Student: What are the two sequences?

Tutor: The target is AlgB, an alginate biosynthesis transcriptional regulator from Desulfovibrionaceae: MAEPVVLVIDDEPQLRSNLRDCFEDYGFTVLTAICAEDALEMLLREKVDACTVDIRLPGMTGNEFIAKASRMRPQLKFVIYTGSWNYEIPGDLANAGVTPEEIFNKPCEDPEIIARTIERLIARGAAAPRH

The starting minibinder, our first template, is: DPLVEEIISRARNFLDKMAAAAEDEEDVEMHAEFKRQFDELVEQYRSGELTPEESFERLQKLWIDMTHFYFRKRRARRRARR

The two are predicted to dock like this:
């Protein structure tokens, strides 16, 4: 099976670097973006299986990013990594398949848990129902 | 404020984890500095010097810095053992 490609979207350099290192050690190919607009451009040109999304991004918000990216790439999986501990999934994102199991509060005490969740989401999508 | 109390509890537990994992002088020194800053923030919150929102934000930032240090050191140790 091809190595998963994960796009980490976060404007905080230390968090971005920490996730990159952990995910690479886990076996992912990692791309990074500092804002949602750059991430959308990368989705046009790069194969990406999953994103970790910071909700509080400058400019386009993480919610807006997920809404747009899910329409562009219906197979794309999302994990939310947010400093807003009271974050609740908007109804339109819930309709796109984002569930509370894919929300992680900053900081994560064990970033490998995020990687395992991403791996599970990608596997679930590969087994998605065919109708 | 229940969110501030929760982040205090979890960050303190992480400080204990850092202390237990300390292997070299840098680990010990950085743990001591993080603990000093943590104790100061908790005192400022308890005294009312900081609002709950200010307290949460500063505690979260400190805890993020703690995790960055901890995982950087953990990765370095794992690579050295190879």
């Amino acid at each position: 099976m091809a190595e998963p490609v994960v796009l980490v979207i976060d404007d905080e350099p230390q968090l971005r670097s920490n996730l990159r290192d952990c995910f690479e050690d886990y076996g992912f190919t990692v791309l990074t973006a500092i804002c949602a607009e750059d991430a959308l451009e990368m989705l046009l040109r790069e194969k990406v299986d999953a994103c970790t999304v910071d909700i509080r991004l400058p400019g386009m918000t993480g919610n807006e990013f997920i809404a747009k990216a899910s329409r562009m790439r219906p197979q794309l999986k999302f994990v939310i990594y947010t400093g807003s501990w009271n974050y609740e999934i908007p109804g339109d994102l819930a309709n796109a398949g984002v569930t509370p199991e894919e929300i992680f509060n900053k900081p994560c005490e064990d970033p490998e848990i995020i990687a395992r969740t991403i791996e599970r989401l990608i596997a679930r999508g590969a087994a998605a129902p065919r109708h | 404020d229940p969110l501030v109390e929760e982040i205090i509890s979890r960050a303190r537990n992480f400080l204990d984890k850092m202390a237990a994992a300390a292997e070299d002088e840098e680990d010990v020194e950085m743990h001591a500095e993080f603990k000093r800053q943590f104790d100061e923030l908790v005192e400022q919150y308890r005294s009312g010097e900081l609002t709950p929102e200010e307290s949460f934000e500063r505690l979260q930032k400190l805890w993020i810095d703690m995790t960055h240090f901890y995982f950087r050191k953990r990765r370095a140790r794992r690579r050295a053992r190879r």

Student: Where do they meet?

Tutor: The binder's first and third helices face target loops carrying Gly83, Trp85 and Lys106 through Glu109, plus helical residues including Gln14, Leu15, Asn18, Asp21 and Pro111. Every structure and effect here comes from comparing computed models, not from measurement.

Student: Binder Leu3 grazes target Trp85 and Asn86. Which way does Leu3→Ile shift affinity?

Tutor: Neither way; predicted affinity is about the same, and the template stays. Isoleucine grazes the same pair.

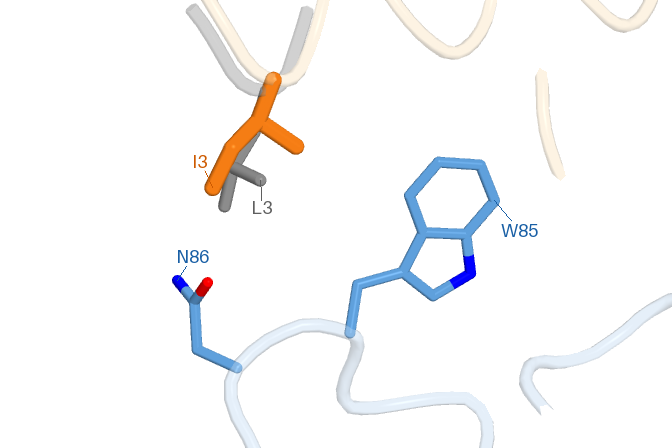
Leu3→Ile beside Trp85 and Asn86, with the old side chain gray, the new one orange and target residues blue. Dashes in these pictures mark polar contacts in a single prediction; only those that persist from model to model count as bonds in the text.

Student: Ile7 rests on target Trp85, Arg75 forms a salt bridge with Asp21, and Arg79 brushes Asp25. Do Ile7→Asn, Arg75→Gln and Arg79→Thr leave binding intact?

Tutor: No, they severely impair predicted binding, leaving no reliable placement. Lost hydrophobic packing and lost positive charge could both contribute.

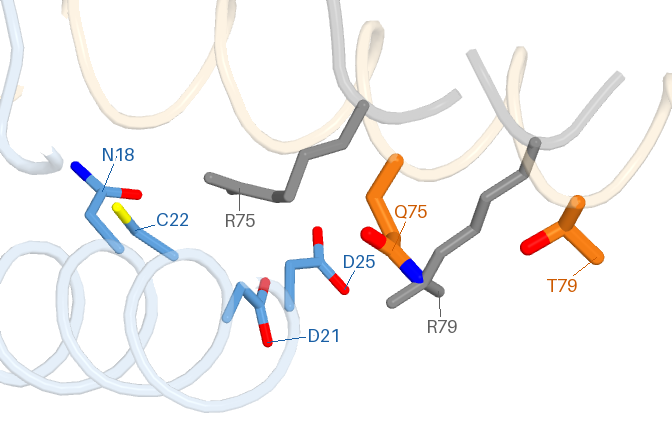
Arg75→Gln and Arg79→Thr near target Asp21 and Asp25.

Student: Phe71 lies against target Glu109 and Pro111. Could you say whether Phe71→Trp is favourable?

Tutor: It is predicted to be neutral, so we keep phenylalanine. Tryptophan adds a hydrogen bond to the target's Glu109 backbone and touches Asp110, without evident benefit.

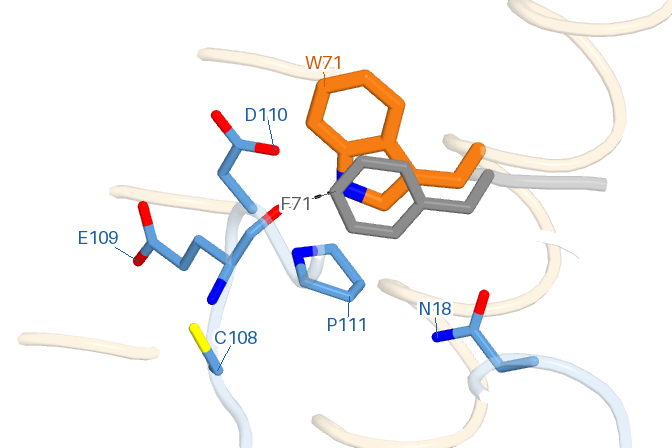
Phe71→Trp beside target Glu109, Asp110 and Pro111.

Student: Phe56 contacts target Trp85. What is the expected outcome of Phe56→Ile?

Tutor: Probably diminished binding, with an uncertain pose. A branched aliphatic group may fit that indole less well than a flat ring.

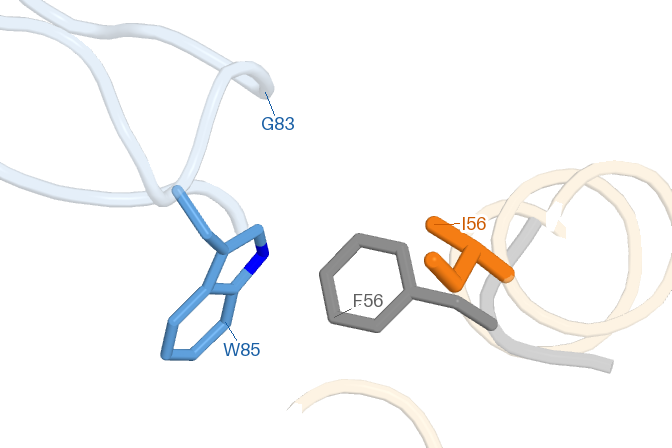
Phe56→Ile near target Gly83 and Trp85.

Student: Ile64 sits against target Leu15 and Pro107. Where does Ile64→Pro take affinity?

Tutor: Downward; affinity likely drops, and no dependable pose emerges. Proline lacks a backbone amide hydrogen and may distort the third helix.

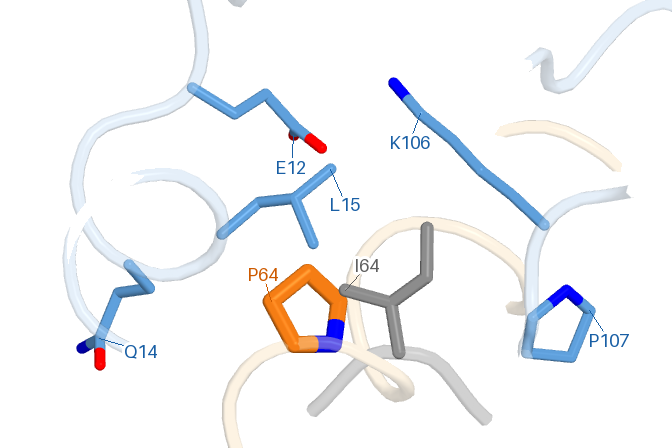
Ile64→Pro near target Leu15 and Pro107.

Student: Back to Phe56, on target Trp85. Does Phe56→Trp preserve binding?

Tutor: No, predicted binding falls sharply, without a trustworthy pose. Aromaticity alone seems insufficient; the larger ring may not fit.

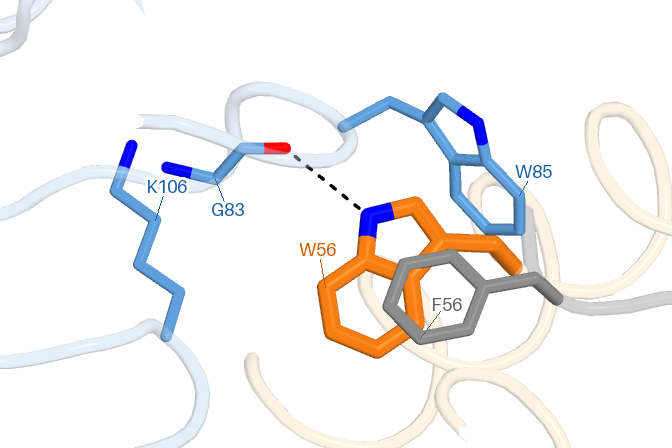
Phe56→Trp near target Gly83, Trp85 and Lys106.

Student: Ile64 touches target Leu15 and Pro107, Phe71 touches Glu109 and Pro111, and Arg75 pairs with Asp21. Are Ile64→Val, Phe71→Ile and Arg75→Glu favourable together?

Tutor: No, strongly unfavourable in the prediction, with no settled pose. Glutamate might repel target Asp21, but the three effects cannot be separated.

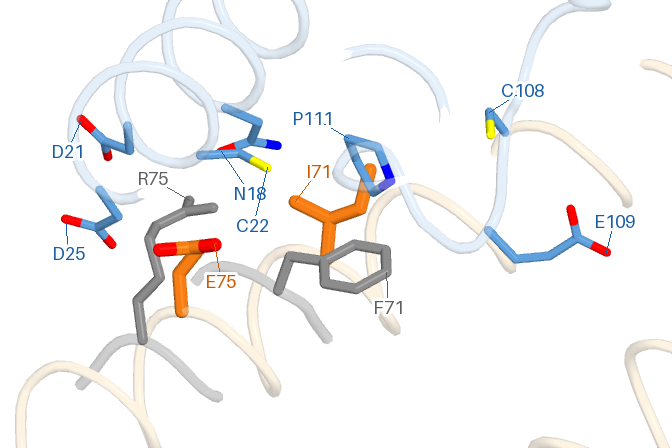
Phe71→Ile and Arg75→Glu near target Asp21, Glu109 and Pro111.

Student: What should I expect from Phe56→Asn, again at the contact with target Trp85?

Tutor: Probably weaker binding, and the placement is unreliable. Aliphatic, larger aromatic and polar replacements all lose, suggesting that phenylalanine's particular size and shape matter.

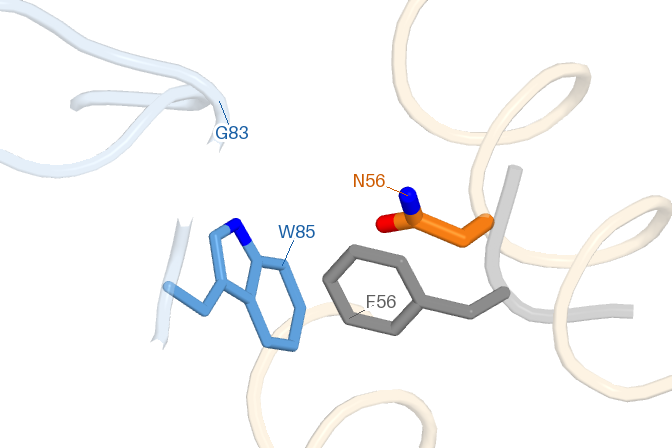
Phe56→Asn near target Gly83 and Trp85.

Student: Arg10 touches target Trp85 and forms a salt bridge with Glu109; Trp63 touches both, plus Pro107. How do Arg10→Asn and Trp63→Asp shift affinity?

Tutor: Downward, the model suggests, without a clear pose. Aspartate would replace a broad ring with negative charge near target Glu109, though either mutation could contribute.

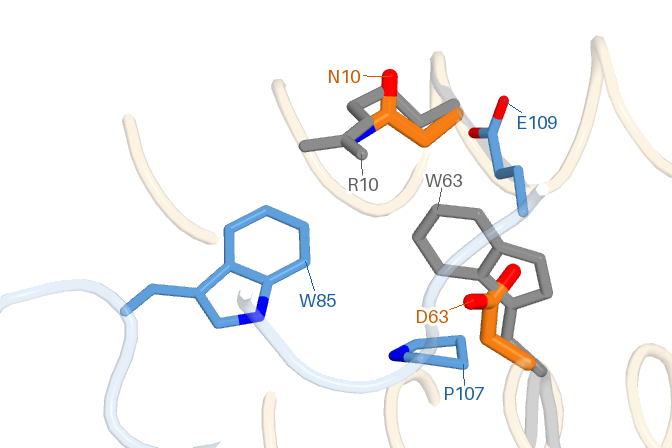
Arg10→Asn and Trp63→Asp laid onto the template's pose, near target Trp85, Pro107 and Glu109.

Student: Arg10 meets target Trp85 and Glu109, Ile64 meets Leu15 and Pro107, and Arg79 skims Asp25. Does binding survive Arg10→Glu, Ile64→Leu and Arg79→Glu?

Tutor: It is predicted to suffer badly, and the pose is uncertain. Two charge reversals near target acids accompany a change in packing shape, so the cause is unresolved.

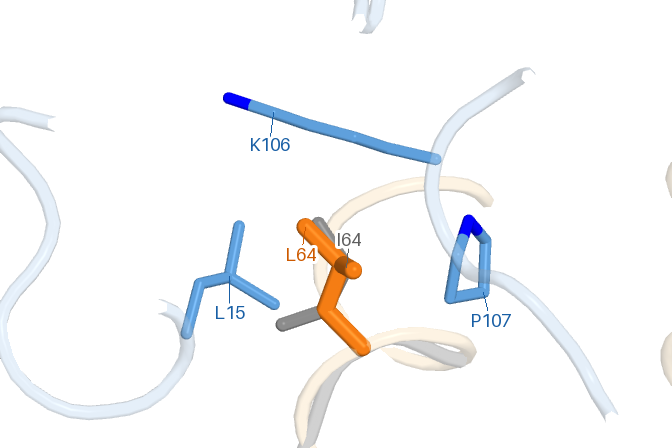
Ile64→Leu laid onto the template's pose, near target Leu15, Lys106 and Pro107.

Student: Is Arg10→Glu alone favourable, given arginine's contacts with target Trp85 and Glu109?

Tutor: Predicted neutral, so the template stands. The salt bridge disappears, Glu10 only grazes target Trp85, and binder Phe71 gains target Asn18. That bridge seems dispensable, so the previous loss probably involves Leu64, Glu79 or the combination.

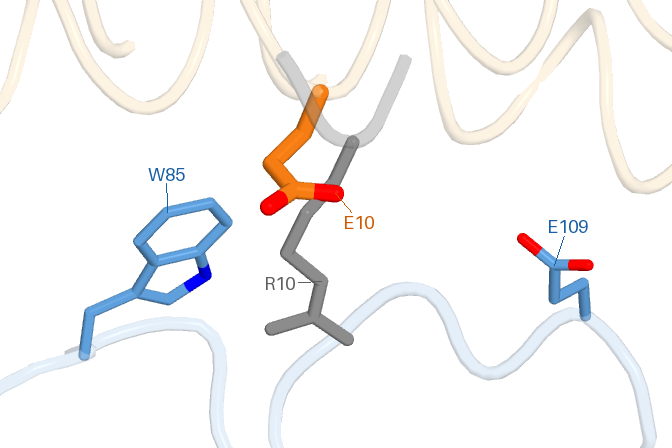
Arg10→Glu near target Trp85 and Glu109.

Student: Asp1 has no steady target contact, while Phe71 meets target Glu109 and Pro111. What is expected of Asp1→Ser with Phe71→Ile?

Tutor: Probably improved binding; this mutant becomes the template. Ser1 stays uninvolved and Ile71 retains target Pro111. Binder His68, Arg74 and Arg75 gain target Asn18, a salt bridge to Asp110, and Asp25, respectively. The helix may settle differently, but neither mutation earns sole credit.

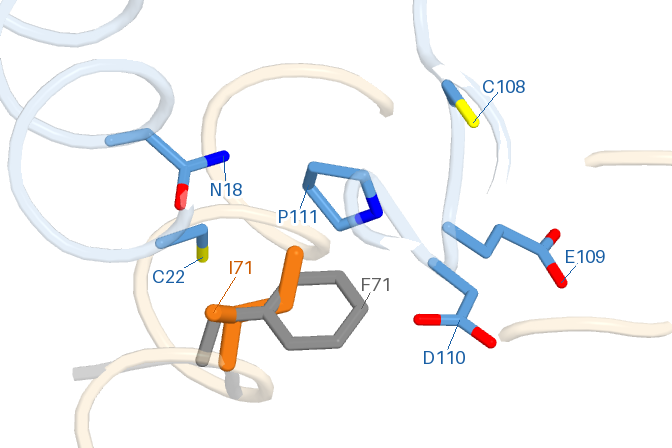
Phe71→Ile near target Asn18, Glu109 and Pro111.

Student: His68 now touches target Gln14 and Asn18. Which way does His68→Leu move affinity?

Tutor: Upward; affinity likely rises, and we carry it forward. Leucine keeps both contacts and adds target Leu15, although binder Arg75 loses target Asp25. Better hydrophobic packing plausibly explains the gain.

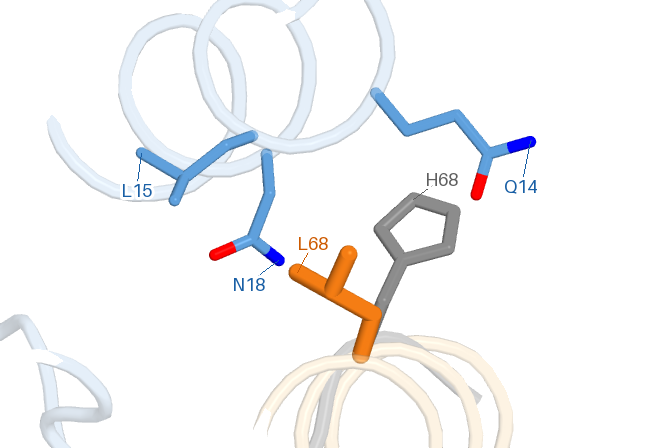
His68→Leu beside target Gln14, Leu15 and Asn18.

Student: Leu3 skims target Trp85 and Asn86, and Ile71 sits on Asn18 and Pro111. Do Leu3→Met and Ile71→Pro leave binding intact?

Tutor: No, predicted binding is much worse. Met3 settles against target Trp85, but Pro71 hardly reaches Asn18. Binder Arg74 and Arg75 lose their salt bridges, and Trp63 a hydrogen bond to target Glu109. Proline disturbing the helix is plausible, though not isolated.

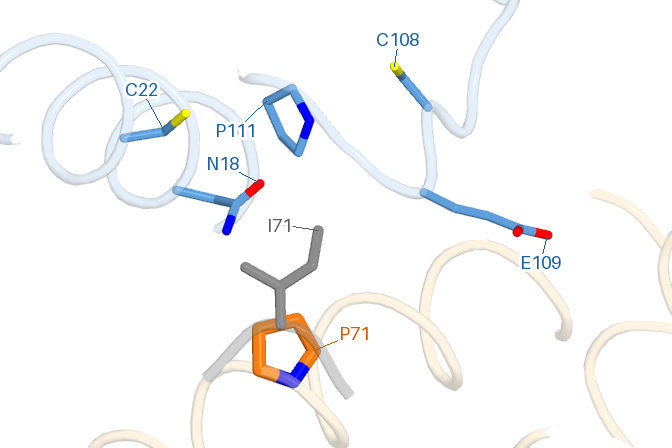
Ile71→Pro near target Asn18, Glu109 and Pro111.

Student: Gln60 touches target Gly83 and hydrogen-bonds to the backbone there and at Lys106. Is Gln60→Leu favourable?

Tutor: Yes, predicted favourable, making it the template. Leucine gives up those bonds but contacts target Gly83 and Trp85. Binder Glu57 pairs with target Arg56 and binder Ile71 reaches target Glu109, while the binder's Trp63 hydrogen bond and Arg74 salt bridge go. Added nonpolar contact may outweigh the losses.

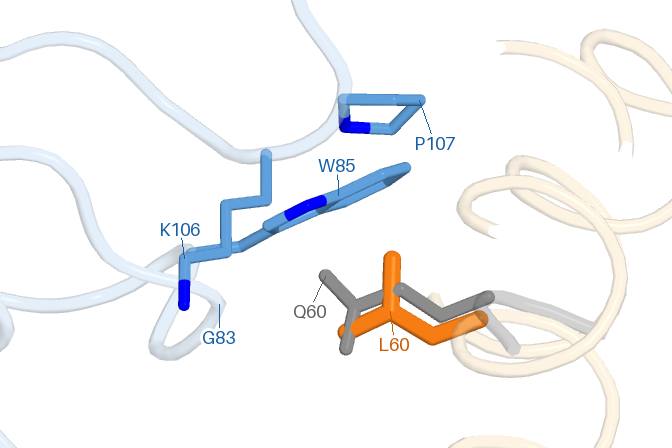
Gln60→Leu near target Gly83, Trp85 and Lys106.

Student: Phe14 touches target Glu109, Ile71 touches Asn18, Glu109 and Pro111, and Arg74 hydrogen-bonds to the Glu109 backbone. What is expected of Phe14→His, Ile71→Asn and Arg74→Asn?

Tutor: Probably greatly diminished binding. His14 still meets target Glu109, but Asn71 makes only glancing contacts and Asn74 no steady ones. Binder Thr67 loses target Glu109, while Ile64 gains target Leu15. The shorter polar residues may leave this patch poorly covered.

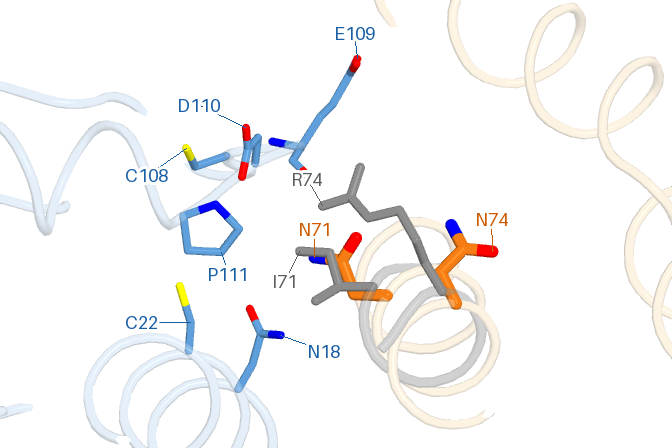
Ile71→Asn and Arg74→Asn near target Glu109, Asp110 and Pro111.

Student: Leu60 touches target Gly83 and Trp85, Trp63 touches Trp85 and Pro107, and Ile71 touches Asn18, Glu109 and Pro111. How do Leu60→Gln, Trp63→Phe and Ile71→Phe shift affinity?

Tutor: Upward; affinity likely rises, and this becomes the template. Gln60 restores its backbone hydrogen bonds, Phe63 spans target Trp85, Pro107 and Glu109, and Phe71 meets Glu109 and Pro111. Binder Arg10 regains target Trp85 and its Glu109 salt bridge, while binder Lys17 and Glu57 lose their bridges. Since two mutations undo earlier changes, the best residue may depend on its neighbours; Phe63 is never tested alone.

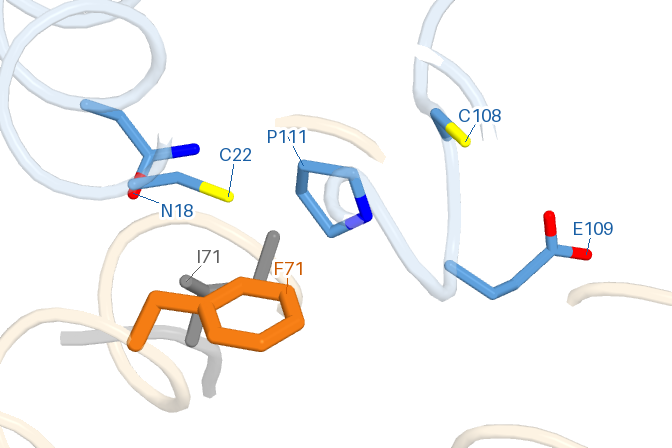
Ile71→Phe near target Asn18, Glu109 and Pro111.

Student: Which design is best overall?

Tutor: That last mutant, whose modelled interface is confident and whose predicted binding is far better than at the start. It retains Asp1→Ser, Trp63→Phe and His68→Leu: SPLVEEIISRARNFLDKMAAAAEDEEDVEMHAEFKRQFDELVEQYRSGELTPEESFERLQKLFIDMTLFYFRKRRARRRARR

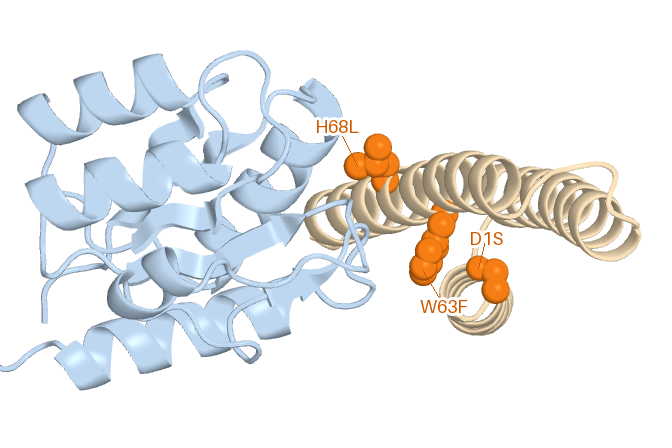
The final complex, target pale blue and binder pale orange, with side chains that differ from the start as orange spheres.

Student: So what does this target want?

Tutor: The predictions favour a largely hydrophobic face. Target Trp85 is surrounded by binder Leu3, Glu6, Ile7, Arg10, Phe56 and Phe63, with phenylalanine preferred at 56 over every replacement tried. Binder Ile64 and Leu68 cover target Leu15, and the gain from Leu68 is shown on its own.

At binder position 60, glutamine's backbone hydrogen bonds and leucine's packing each work in some setting. Position 71 accommodates phenylalanine, tryptophan or isoleucine against target Pro111. Binder Arg75 complements target Asp21 and Asp25, though its contribution is never isolated, while the Arg10 salt bridge looks optional.

The predictions argue against proline in the third helix and, less certainly because those mutations come in groups, against small polar residues at 7, 63 or 71 and negative charge at 75 or 79.